Substitutions in a nanobody against a PadR family regulator

Our target is an archaeal PadR family transcriptional regulator: MRGFLSFLILWLLNKKPMNGAELASEIEKRKGFRPNPGTIYPALKELTIKKVIIIKAGNGNRKIYTITPNGKEELEIAKAIFLKTFYDVISK

Our starting nanobody, numbered sequentially along the chain, is: QVQLVESGGGLVQAGGSLRLSCAASGSTSNIIFSGWYRQAPGKQRELVAAILRFGFTFYADSVKGRFTISRDNAKNTVYLQMNSLKPGDTAVYYCNLLRRRGGRPYEYWGQGTQVTVSS

Folding the sequences together gives this model.
Amino acid sequence: MRGFLSFLILWLLNKKPMNGAELASEIEKRKGFRPNPGTIYPALKELTIKKVIIIKAGNGNRKIYTITPNGKEELEIAKAIFLKTFYDVISK
Amino acid sequence: QVQLVESGGGLVQAGGSLRLSCAASGSTSNIIFSGWYRQAPGKQRELVAAILRFGFTFYADSVKGRFTISRDNAKNTVYLQMNSLKPGDTAVYYCNLLRRRGGRPYEYWGQGTQVTVSS
Repeated sequence: MRGFLSFLILWLLNKKPMNGAELASEIEKRKGFRPNPGTIYPALKELTIKKVIIIKAGNGNRKIYTITPNGKEELEIAKAIFLKTFYDVISK
Repeated sequence: QVQLVESGGGLVQAGGSLRLSCAASGSTSNIIFSGWYRQAPGKQRELVAAILRFGFTFYADSVKGRFTISRDNAKNTVYLQMNSLKPGDTAVYYCNLLRRRGGRPYEYWGQGTQVTVSS
């Protein structure tokens, strides 16, 4: 259960559907290091089980992850949590 | 209208455990956020842990690995299991709920429960 990683995955998938390699690349651009398969794929599995993302087009080894309406709703609340937390840190 | 009843606070030795409960009653449909905040003397209220409608969880860095938030939807109750307590966890803990009704969020707060961790 990785709150920030899962949030970032939802945020990226809200921009467009992606596979695991594309997600890892986008995360690397923003964090400065690439998450390994032992970190990103369990997070994707958890998000899929929670029905906040789905696998839209699987063809063997290339799964395309897509945010669901449930995931969009959850993302909006998670954004508010991050904004409150960031504001508190800055205002101190 | 939603009423929140908090329980489980108290005095505990460092290294000990407590479980906080927040039971919601009234119009409890469409709860989109359930969380625990705490406020220590001389500090701002901070979010400790949250669980969202579809199971996304958040933890403050200071409690990660020690605290666990969970929810029993049948009982409309949110729990905070607090393990390996430290004196720095001493605070009043507040339950917070957001409920969406007619597209509009409504916010509810408990009255708070004191947690005191002695060394």

All the structures and binding effects here are computed predictions, and none has been measured.

We begin with F56L, and this binder is predicted to outbind the starting design. In CDR2, Phe56 lies against the target's Ser6, Phe7, Leu10 and Glu74. Leucine trades Ser6 and Phe7 for target Leu47 and Val52, keeping the backbone hydrogen bond to Glu74. Binder Phe58 also gains target Met1, Gly3 and Ala78, so perhaps the smaller side chain lets the loop settle differently. This becomes the parent sequence, the best design so far, on which we build.

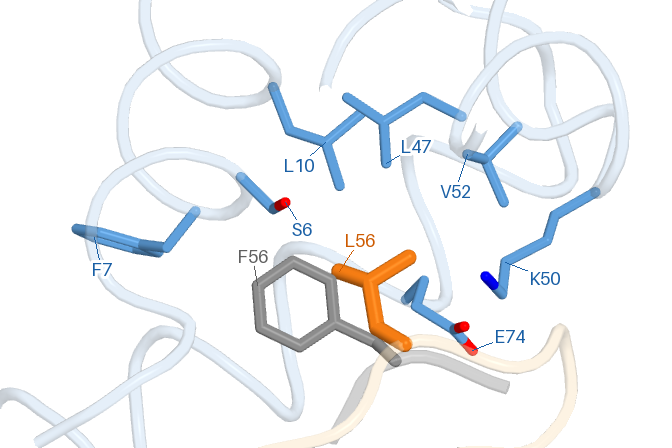
F56L, with the old side chain gray, the new one orange, and target residues including Leu10, Leu47 and Val52 blue. Here and below, any dashes link polar atoms that lie close in one sampled model; the text counts only contacts that most of the models share.

Next comes L52N+F54K, predicted to bind far more loosely than the parent sequence. Binder Leu52 rests on Glu74, Ile77, Ala78 and Ile81 of a target helix, while Phe54 covers target Val52, Asn70, Glu73 and Glu74. The variant has no reliable pose. Polar side chains plausibly spoil this packing, but we cannot apportion the blame.

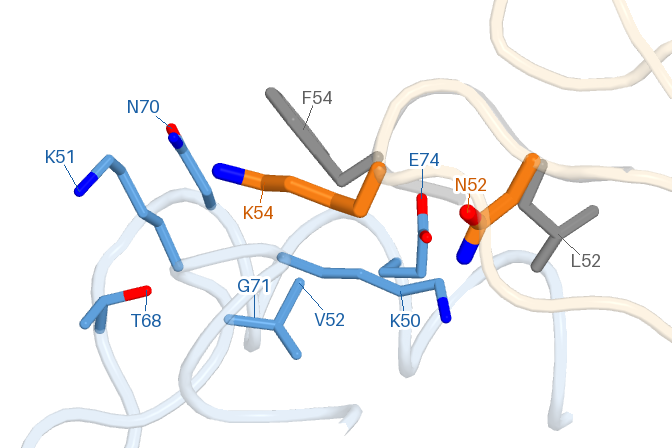
L52N+F54K, laid onto the earlier pose, near target Val52, Asn70 and Glu74.

Against the target, the L52H form is expected to perform far worse than the parent sequence. Again no dependable pose emerges, but now position 52 is isolated. A polar ring probably fits poorly where leucine meets target Ile77, Ala78 and Ile81.

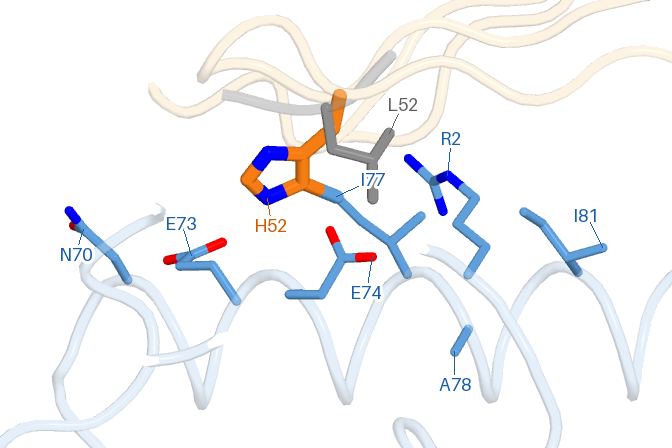
L52H beside target Glu74, Ile77, Ala78 and Ile81.

For F54P, the prediction is a large loss of affinity. The binder cannot be placed with confidence, but the chemistry is suggestive: proline removes both the aromatic ring and the backbone NH that can bond to target Glu74.

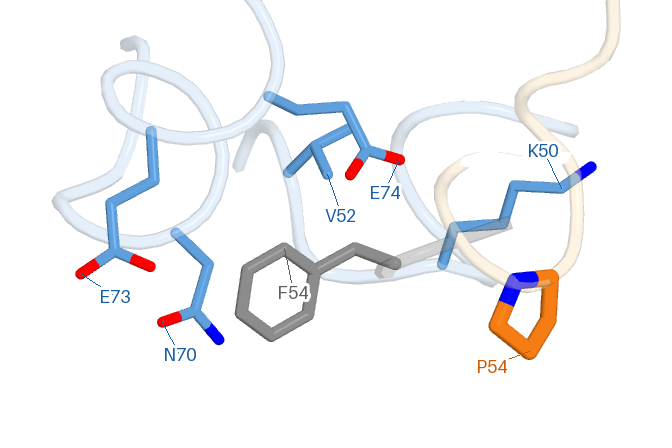
F54P, laid onto the earlier pose, near target Asn70, Glu73 and Glu74.

The binder with F33V is predicted to outbind the parent sequence. In CDR1, Phe33 touches target Ile77 and Ile81, whereas valine reaches only Ile81. The contacts don't explain the gain, but we carry Val33 forward.

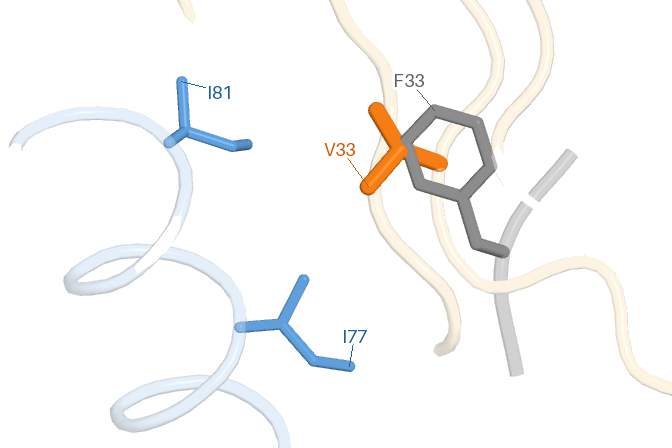
F33V beside target Ile77 and Ile81.

Now take T28I+I32L+R53K+L56M, modelled as tighter than the parent sequence. Binder residue 28 still makes no lasting contact, and Leu32 meets target Ile77 as isoleucine did. Lys53 keeps the salt bridge to target Glu73 and adds packing against Ile77. The flexible Met56 adds target Phe7 and Leu10 to those leucine touches in the parent's model. Better packing may help, though no substitution can claim the credit alone. We keep all four.

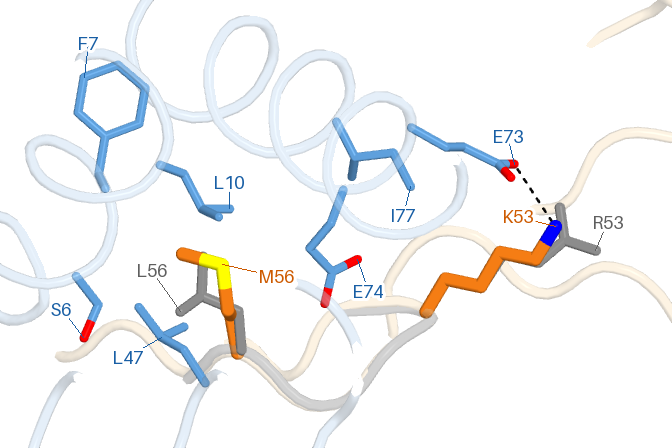
L56M and R53K among target Phe7, Leu10, Glu73 and Ile77.

The N30D+L32I+V33L+L52F form is computed to perform far worse than the parent sequence. In the parent, Asn30 only grazes target Glu73, while Leu32, Val33 and Leu52 cover the patch around target Ile77 and Ile81. Crowding by Phe52 is plausible, but with no trustworthy pose it remains a guess.

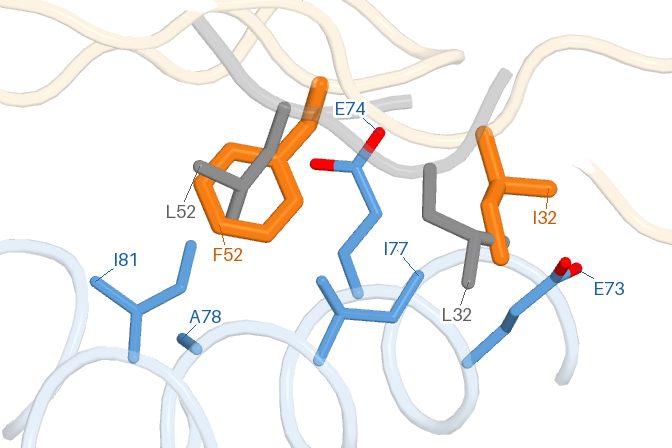
L52F and L32I near target Ile77, Ala78 and Ile81.

The prediction classes L32I+K53R+M56F+P105V as strongly affinity-reducing. Binder Ile32 still meets target Ile77, and residue 105 in CDR3 stays unengaged. Arg53, however, loses the salt bridge to target Glu73 and the backbone bond to Glu74. Phe56 trades target Leu10 and Leu47 for Met1, and binder Phe54 and Phe58 shed some packing. Arginine formed that bridge in earlier designs, so the combination may be what unsettles the loop.

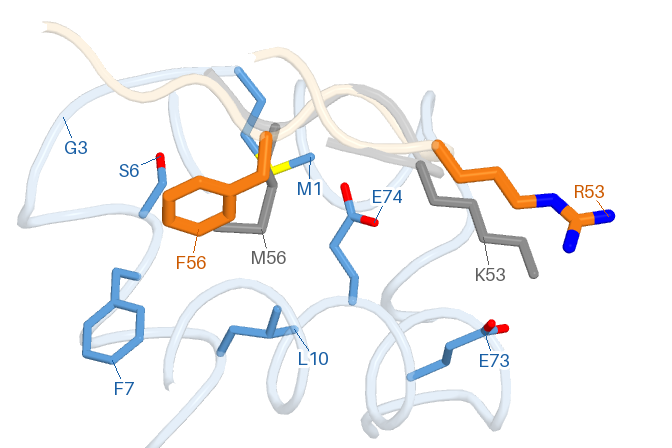
M56F and K53R with target Met1, Phe7, Glu73 and Glu74.

The binder with L52R is predicted to underperform the parent sequence by a wide margin. Arginine gains a salt bridge to target Glu74 but leaves Ala78, and the pose shifts. The backbones of binder Lys53, Phe54 and Gly55 all lose their hydrogen bonds to Glu74. The new charge pair apparently cannot repay the loss of that network.

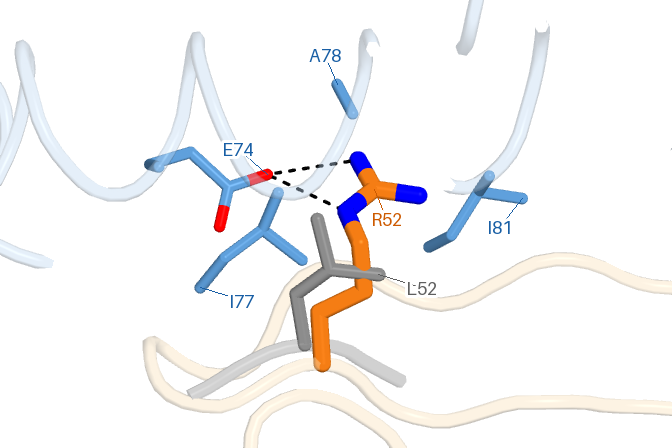
L52R beside target Glu74, Ile77, Ala78 and Ile81.

Then we have G55S, in the models probably indistinguishable from the parent sequence. Serine preserves glycine's backbone bond to target Glu74 and adds packing and a backbone bond with Lys50. Extra contacts need not bring a gain, and Gly55 stays.

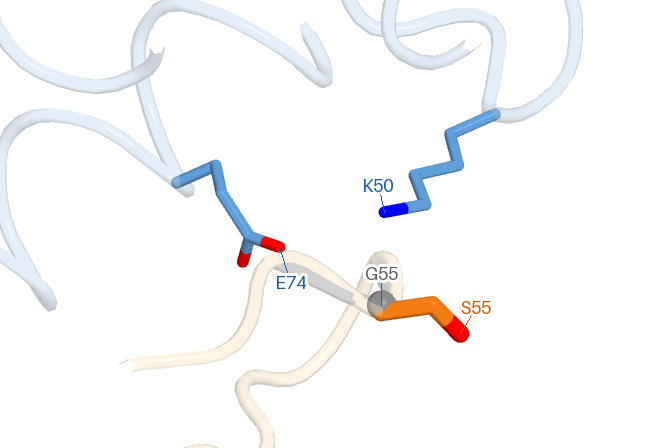
G55S beside target Lys50 and Glu74.

Against the target, the S34R+T57I form is expected to perform better than the parent sequence. Binder residue 34 has no stable target contact before or after, and residue 57 just brushes target Arg2 and Gly3 either way. The contacts offer no explanation, and both substitutions go forward.

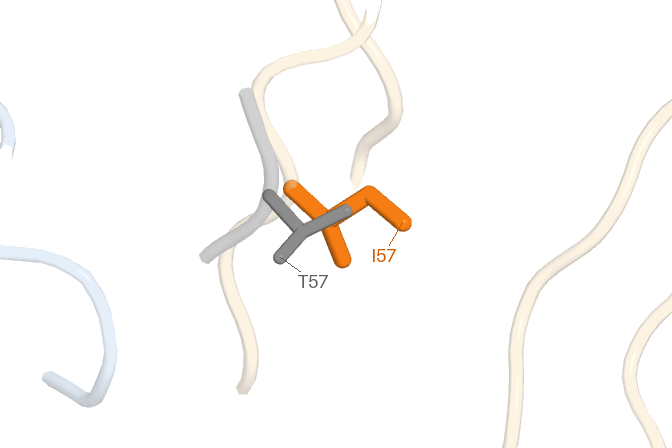
T57I, with no target residue close enough to draw.

R101A+P105D comes out as affinity-neutral in the prediction. Neither CDR3 position engages the target steadily in either form, which may be why the change in charge matters so little. We keep the parent sequence.

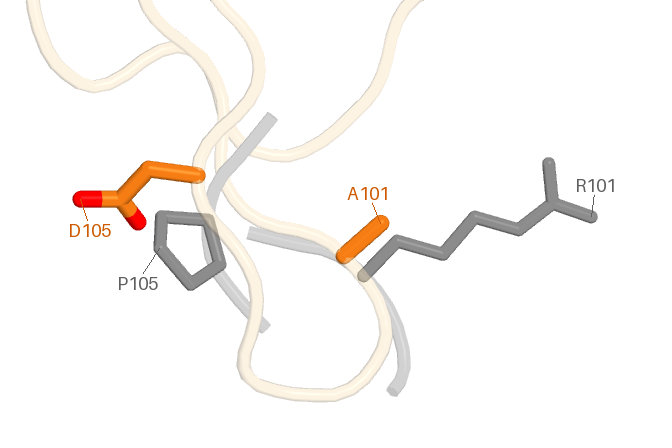
R101A+P105D, with no target residue near enough to show.

The binder with L32V+L52I+K53G+F58I is predicted to fall far short of the parent sequence. No convincing pose is found. Gly53 cannot form the salt bridge to target Glu73, and the other substitutions reshape hydrophobic side chains around target Ile77 and Ile81. Any of these could contribute.

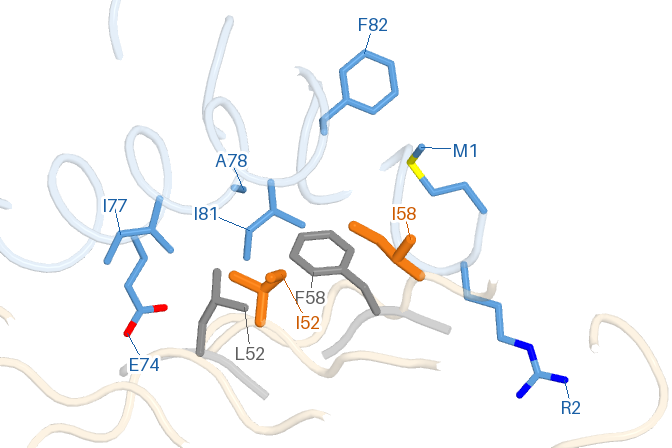
F58I and L52I near target Met1, Ala78, Ile81 and Phe82.

Consider F58P, computed to bind more loosely than the parent sequence. Binder Phe58 spans target Met1, Gly3, Phe7, Ala78, Ile81 and Phe82, and proline retains only Met1. Binder Leu47 also loses target Met1, and binder Lys64 sits near the like charge of target Arg2. Vacating the ring's hydrophobic site is the likely cost.

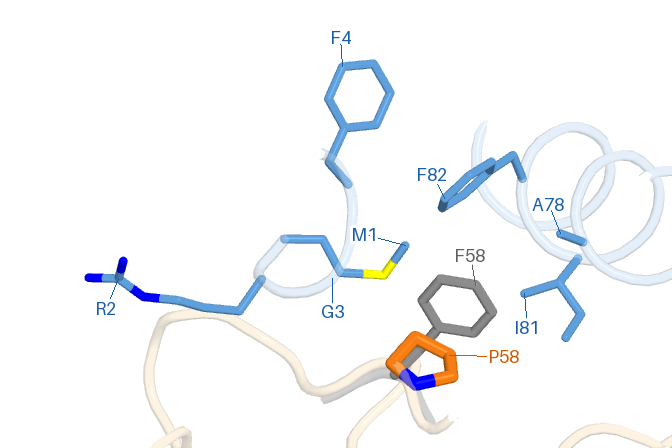
F58P among target Met1, Gly3, Ile81 and Phe82.

The G55N+I57V form is expected to perform on a par with the parent sequence. Like serine, Asn55 keeps the bond to target Glu74 and picks up Lys50, while Val57 remains at the fringe near target Arg2 and Gly3. These positions seem to tolerate modest changes, and neither substitution is kept.

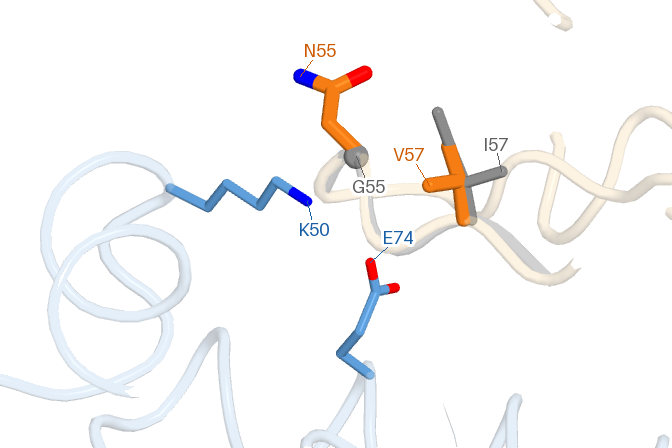
G55N+I57V with target Lys50 and Glu74.

For K53Y+I57T, the predicted effect is a large drop in affinity. Tyr53 keeps the backbone bond to target Glu74 but gives up the Glu73 salt bridge and the packing on Glu73 and Ile77. That loss is a plausible cause. Yet Thr57, though its contacts are unchanged, undoes part of an earlier favorable pair, so it may share the blame.

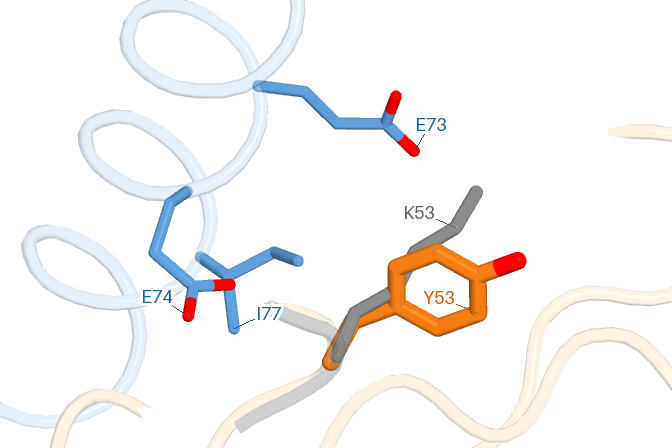
K53Y beside target Glu73, Glu74 and Ile77.

The binder with L32P+L52F+K53R+E107Y is predicted to underperform the parent sequence greatly. Pro32 loses target Ile77, Phe52 adds target Phe7, and Arg53 holds the Glu73 bridge but leaves Ile77. Tyr107 only skims the target, as glutamate did. Binder Val33 slips from target Ile81 to Ile77, and binder Phe54 loses target Val52. Proline and the larger ring may distort the fit, but this trial cannot separate their effects.

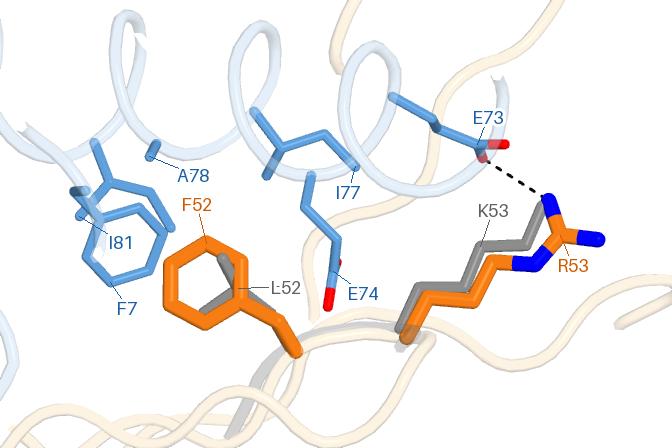
L52F and K53R among target Phe7, Glu73, Glu74 and Ile77.

The best design overall carries T28I+I32L+F33V+S34R+R53K+F56M+T57I. It has a confidently modelled interface and is predicted to bind far better than the start: QVQLVESGGGLVQAGGSLRLSCAASGSISNILVRGWYRQAPGKQRELVAAILKFGMIFYADSVKGRFTISRDNAKNTVYLQMNSLKPGDTAVYYCNLLRRRGGRPYEYWGQGTQVTVSS

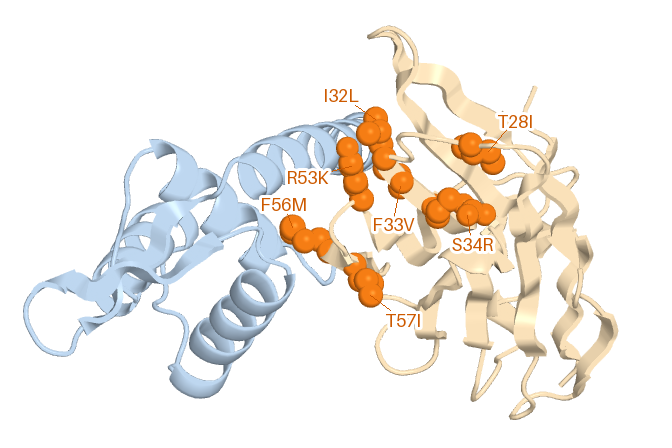
The final complex, with the target pale blue, the binder pale orange and side chains that differ from the start as orange spheres.

So what does this target want? The predictions favor an interface carried by CDR2, with the backbone of binder residues 53 to 56 hydrogen-bonded to target Glu74. They favor leucine at 52 against the hydrophobic face of the helix, a positive side chain such as lysine at 53 beside target Glu73, and phenylalanines at 54 and 58. At 56 they prefer leucine or methionine to phenylalanine, and in CDR1 aliphatic residues at 32 and 33 suit target Ile77 and Ile81. Binder Arg34 and Ile57 help as a pair for reasons we cannot see, while position 55 accepts small polar residues.

The predictions argue against polar, charged or bulkier replacements at 52, against proline at 54 or 58 and, less directly, against losing the charge at 53. They also warn against a new salt bridge that comes at the expense of the backbone's hold on target Glu74.